Reading a minibinder interface, one mutation at a time

The surface this binder covers is mostly helical, mixing small and hydrophobic side chains with charged and polar ones. It belongs to a stress-response A/B barrel domain-containing protein from Gammaproteobacteria.

Target sequence: MIRHILLIAFKPDTKPARIDAVRTAFLAIPHQVSGVTAVEWGENDSPEGRDDGFTHTVLMTFADEAARQRYLPHPDHDALKAIFRPVLARIIVLDYTLQAGDAVTV

Starting minibinder, 92 residues: SRQALDSFRNRSKESKKEFLEEVAEAGETDDPEAQAYLRLFFHILKAKGSLKKAREFAKELFKEVGDPKLAKRVEKAFKKHRPEAKEIWKQN

Backbone model:
Amino acid sequence: MIRHILLIAFKPDTKPARIDAVRTAFLAIPHQVSGVTAVEWGENDSPEGRDDGFTHTVLMTFADEAARQRYLPHPDHDALKAIFRPVLARIIVLDYTLQAGDAVTV
Amino acid sequence: SRQALDSFRNRSKESKKEFLEEVAEAGETDDPEAQAYLRLFFHILKAKGSLKKAREFAKELFKEVGDPKLAKRVEKAFKKHRPEAKEIWKQN
């Protein structure tokens, strides 16, 4: 199971409707690409003042490496980028493979 | 189970109209951004689960937006890109 984490800052004065379209495009990915099992969209509400100006986050889950390999060149990933990149100012992408014992639920 | 794609339910009328304006541009230009909006709209419609449900969704969306000229422009975009729409509907 692979986590794909995006921290997003949009260009100044990006219209709310454009941000809505980006959200829609991300949330559509699990319906478009086999093995993308979850997408979460978040508006940053951290109170700690440590967000470096990032306003939004996406958490995407791949079932396995094969799913990530399907996603990267996928036409619907290309379509997402065509909607996303024109309004994107900054992005950080961090991926990890969840290992046995690296998660605890209480 | 996967959450159904419910892309417009809690969106403002203005946000829905702006989305459809970009979709409509795919029938009038070769802009890759507009074509990506149209492709996304095809997937939103497919996620309704049937052609009947997709048509009902589209009808209610255009009624809410209340812009008949925009509805005709979107229909033109669908006609121009019909082969892509058919291909998307064949995907599992």

Every structure and outcome here is a computed prediction, untested by experiment. Each candidate makes one mutation in the incumbent, the best binder design so far, and is compared with it.

Candidate 1. Q: Binder Tyr37 hydrogen-bonds to target Arg18 and rests against Ala21 and Ile83. Does Y37L make a better binder? A: No, it is predicted to be far poorer. No reliable binding arrangement emerges. Leucine is hydrophobic but lacks the ring and hydroxyl, either of which may matter.

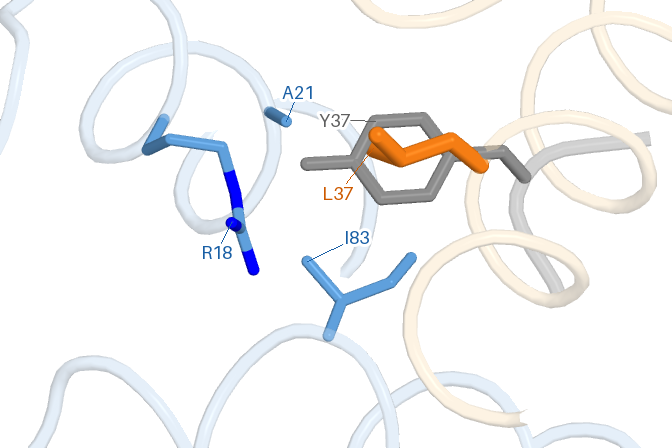
Y37L, with the old side chain gray, the new one orange, and target Arg18, Ala21 and Ile83 blue. In every panel, a dashed line is a polar contact in that particular model; a bond that most other predictions lack is treated as absent in the text.

Candidate 2. Q: Y37M puts a flexible methionine in place of the same tyrosine, beside target Arg18, Ala21 and Ile83. How does this affect recognition? A: Predicted recognition suffers badly. The binder's placement becomes uncertain, suggesting that flexibility cannot make up for tyrosine's chemistry.

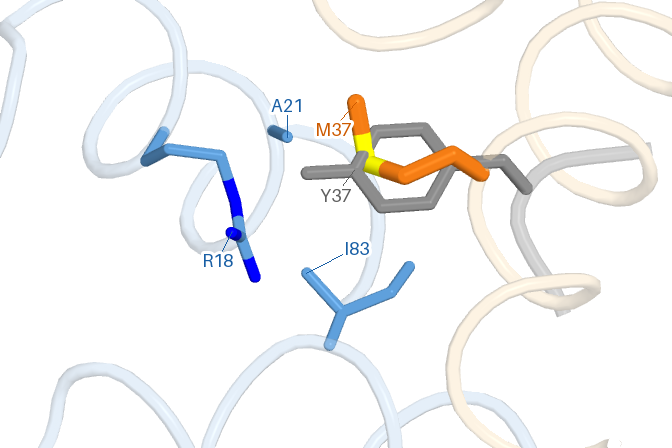
Y37M beside target Arg18, Ala21 and Ile83.

Candidate 3. Q: Y37A trims that tyrosine, which reaches target Arg18, to a methyl group. What happens to affinity? A: Predicted affinity falls sharply. Again there is no convincing complex, probably because both packing and hydrogen bonding are given up.

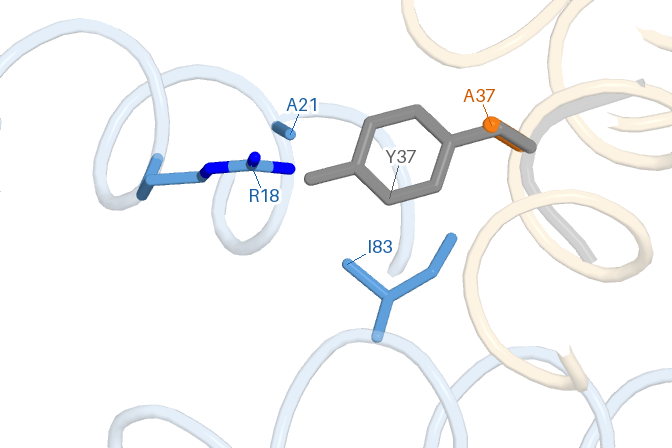
Y37A laid onto the earlier design's pose, with target Arg18, Ala21 and Ile83.

Candidate 4. Q: Binder Ala4, in the first helix, only grazes target His31. Does A4Q make the association less stable? A: Yes, the modelled association is less stable. Glutamine also just brushes His31, so the contacts do not explain the loss.

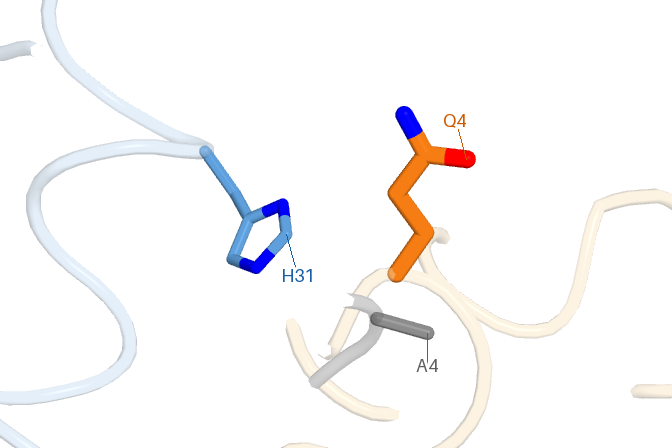
A4Q beside target His31.

Candidate 5. Q: Binder Arg11, in a loop, hydrogen-bonds to target Thr24 and the Asp20 backbone, close to the positive Arg23. Is R11K likely to harm binding? A: No, it is predicted to help, and this candidate becomes the incumbent. Lys11 makes no lasting contact, but backbone hydrogen bonds appear from binder Asp6 to target Arg23 and from binder Arg9 to target Asp20, while binder Ser15 loses its bond to Asp20. Eased repulsion may contribute, although binder Arg9 now sits near Arg23 instead.

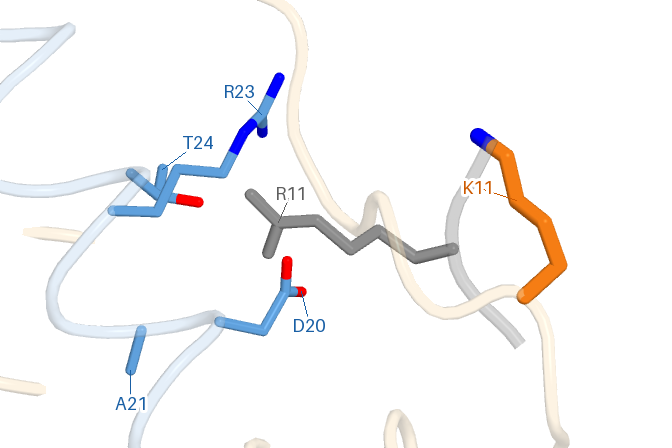
R11K among target Asp20, Ala21, Arg23 and Thr24.

Candidate 6. Q: Binder Arg39, in the third helix, forms a salt bridge with target Asp76. Is the R39Q version a better binder? A: No, it is expected to be much poorer. Its position on the target is unresolved, plausibly because neutral glutamine cannot maintain the charge pair.

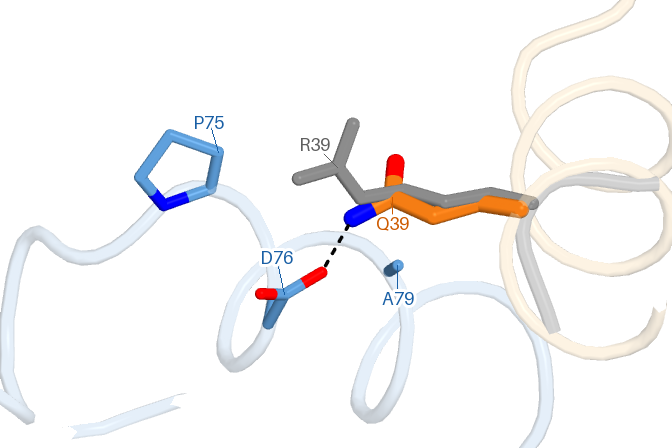
R39Q beside target Pro75, Asp76 and Ala79.

Candidate 7. Q: Binder Asp6 meets target Arg23 through a salt bridge and a backbone hydrogen bond. How does D6Q affect recognition? A: Predicted recognition is essentially the same, so Asp6 stays. Glutamine keeps only the backbone bond, which suggests that this salt bridge adds little.

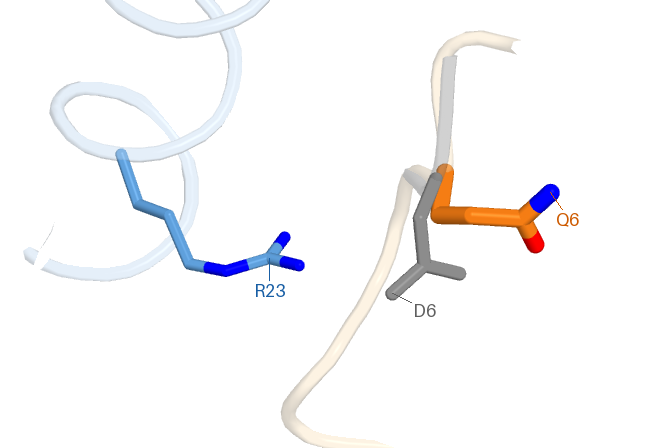
D6Q beside target Arg23.

Candidate 8. Q: Binder Leu40, in the third helix, nestles against target Thr24, Ala25 and Ile83. What does L40M do to affinity? A: It greatly lowers predicted affinity. No dependable pose results. Both residues are hydrophobic, so leucine's branched shape probably matters.

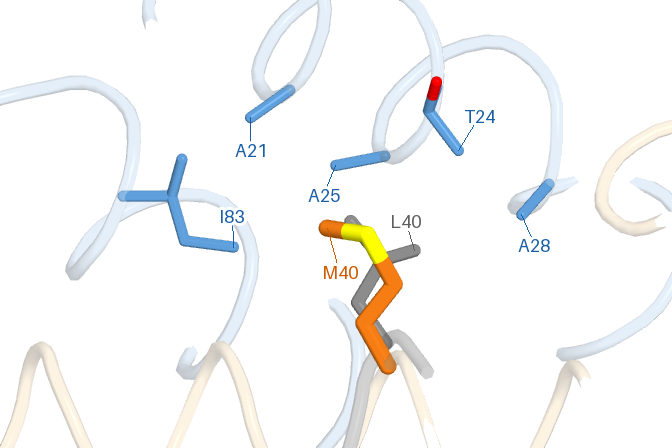
L40M among target Ala21, Thr24, Ala25, Ala28 and Ile83.

Candidate 9. Q: Binder Lys11 has no consistent partner on the target. Does K11W destabilize the association? A: No, the computed association is more stable, and Trp11 is carried forward. It lies against target Asp20, Ala21 and Thr24 and hydrogen-bonds to Thr24. Its broad, uncharged ring plausibly covers this patch without repelling target Arg23. Other contacts shift too: binder Ser1 gains target His31, binder Ala4 replaces Leu5 against target Ala28, and the backbone bonds involving binder Asp6 and Arg9 disappear.

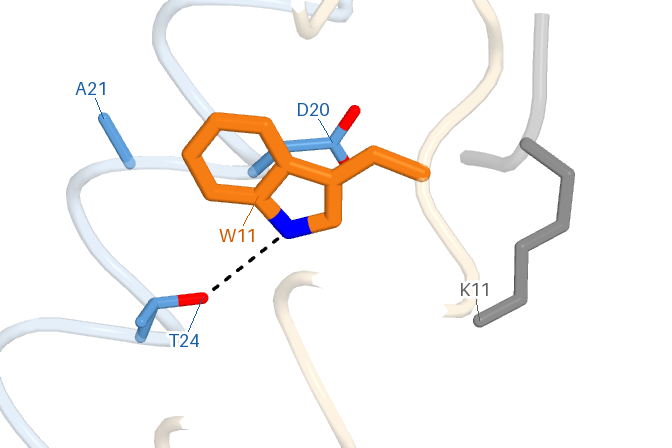
K11W beside target Asp20, Ala21 and Thr24.

Candidate 10. Q: Binder His43, in the third helix, touches target Gln32 and hydrogen-bonds to Asp76. Is H43Y likely to be harmful? A: Yes, it is predicted to be very harmful. Tyrosine lies against target Ala28, His31 and Gln32 but leaves Asp76, while binder Ser1 and Ser7 lose contacts. The larger ring may both forfeit the hydrogen bond and disturb its neighbours.

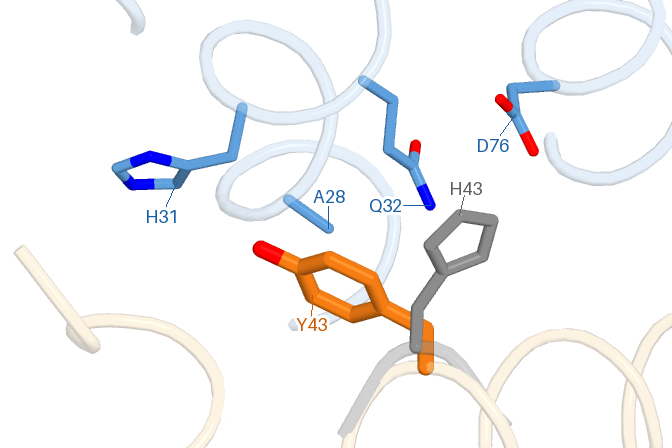
H43Y among target Ala28, His31, Gln32 and Asp76.

Candidate 11. Q: Binder Ala36, also in the third helix, sits against target Ala79 and Ile83. Does A36R improve on the incumbent? A: No, it is a far poorer binder in the prediction. The complex is no longer well defined, perhaps because a long, charged side chain cannot fit this close hydrophobic contact.

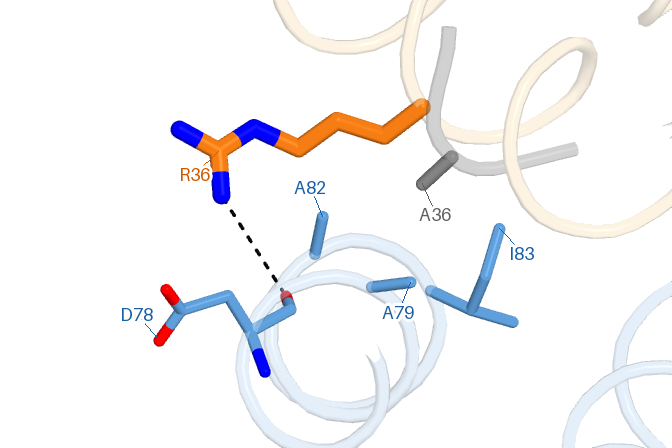
A36R beside target Asp78, Ala79, Ala82 and Ile83.

Candidate 12. Q: Binder Ser7, in the first helix, hydrogen-bonds to target Arg23 and Thr24. What is the effect of S7A on recognition? A: Modelled recognition looks about the same, and Ser7 stays. Alanine still touches Thr24, but those bonds vanish, as does the one from binder Ser1 to target His31. They appear dispensable.

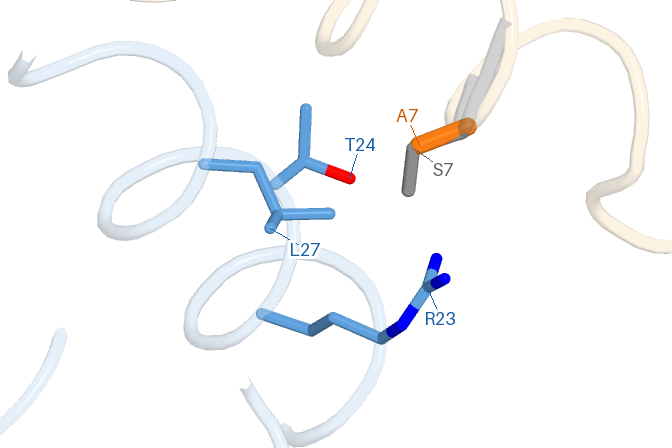
S7A beside target Arg23, Thr24 and Leu27.

Candidate 13. Q: Binder Arg39 now leans on target Pro75 as well as pairing with Asp76. What does R39F do to affinity? A: Computed affinity drops steeply. Phenylalanine contacts target Asp76 and Ala79, and binder Trp11 loses hold of target Thr24. As with glutamine, the missing positive charge is the likely cause.

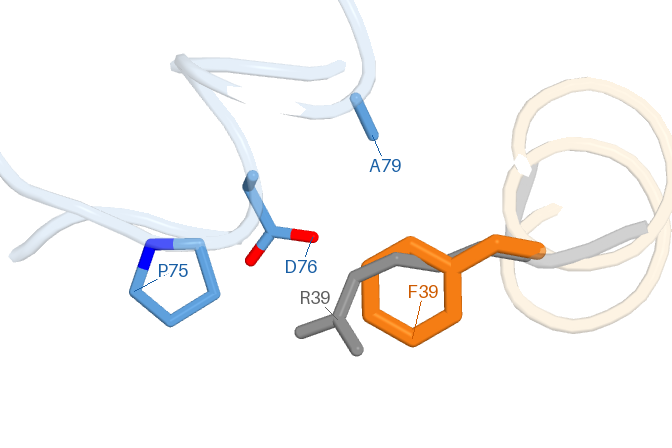
R39F beside target Pro75, Asp76 and Ala79.

Candidate 14. Q: A36V modestly enlarges the binder alanine facing target Ala79 and Ile83. Is the association less stable? A: Yes, it is predicted to be much less stable. The binder finds no clear placement. Since uncharged valine fares badly just as arginine does, limited room is the simplest inference.

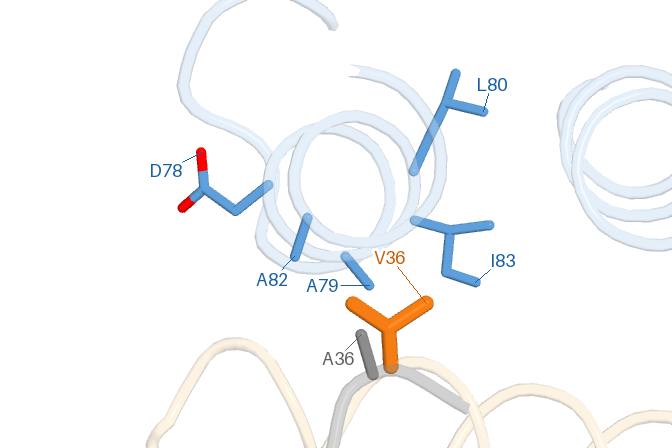
A36V laid onto the earlier design's pose, with target Asp78, Ala79, Leu80, Ala82 and Ile83.

Candidate 15. Q: Ser1, at the binder's tip, touches target Ala28 and hydrogen-bonds to His31. Is S1N likely to hurt binding? A: No, it is predicted to be neutral, and Ser1 stays. Asparagine touches both residues and bonds to the Ala28 backbone, while binder Gln3 gains contact with His31. This looks like an even trade.

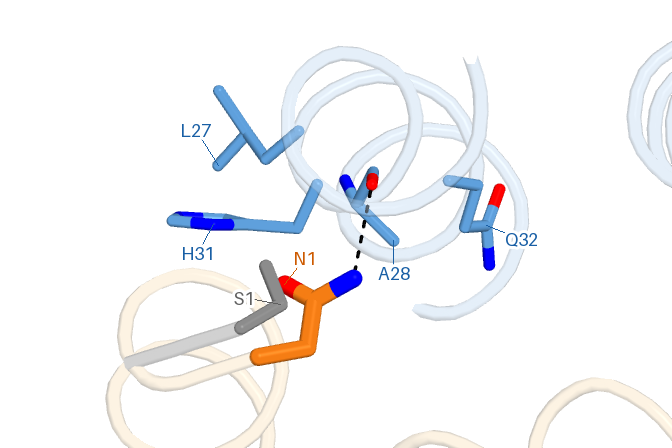
S1N beside target Leu27, Ala28, His31 and Gln32.

Candidate 16. Q: Binder Arg2, in the opening loop, has no persistent target contact. Is the R2N version a better binder? A: Yes, it is predicted to be better and becomes the incumbent. Asn2 settles against target His31 as binder Ser1 lets go of it. The shorter, neutral side chain may fit more easily, though the swap alone does not clearly explain the gain.

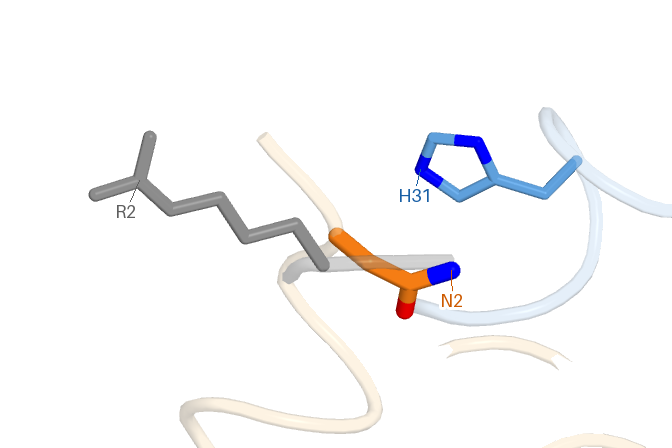
R2N beside target His31.

Candidate 17. Q: Binder His43 still touches target Gln32 and bonds to Asp76. How does H43N affect recognition? A: Predicted recognition is essentially unchanged, so His43 stays. Asparagine preserves both interactions. Binder Arg39 gains packing against target Asp76 and Ala79, while binder Glu33 leaves target Pro86. The contrast with tyrosine suggests that a compact partner for Asp76 is what counts.

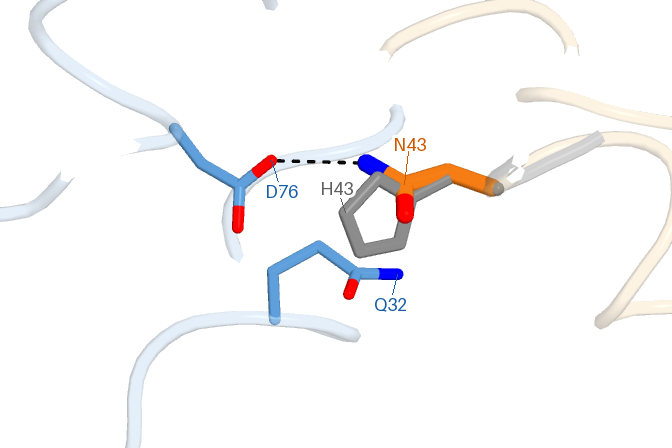
H43N beside target Gln32 and Asp76.

The best design overall is candidate 16. It differs from the start by R2N and R11W, and its predicted binding is far better.

Final sequence: SNQALDSFRNWSKESKKEFLEEVAEAGETDDPEAQAYLRLFFHILKAKGSLKKAREFAKELFKEVGDPKLAKRVEKAFKKHRPEAKEIWKQN

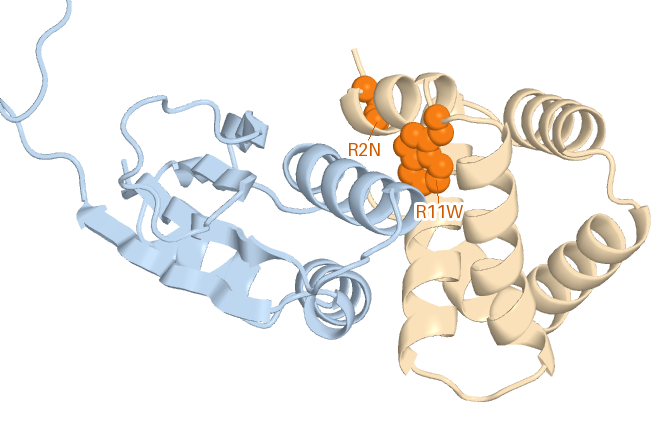
The whole final complex, with the target pale blue, the binder pale orange, and side chains that differ from the start as orange spheres.

The predictions favor an interface carried by the binder's third helix. Position 36 needs a very small side chain against target Ala79 and Ile83. Position 37 favors tyrosine, which combines packing with a hydrogen bond to target Arg18, and position 40 favors leucine against target Thr24, Ala25 and Ile83. Target Asp76 is best met by a positive arginine at binder position 39 and a compact hydrogen-bonding residue, histidine or asparagine, at 43.

Outside that helix, the predictions favor tryptophan at binder position 11, over target Asp20, Ala21 and Thr24, and asparagine at 2, beside target His31. Binder positions 1, 6 and 7 tolerate the mutations tried. The changes to avoid are added bulk at 36, nonaromatic replacements at 37, loss of charge at 39, methionine at 40, tyrosine at 43 and, less severely, glutamine at 4.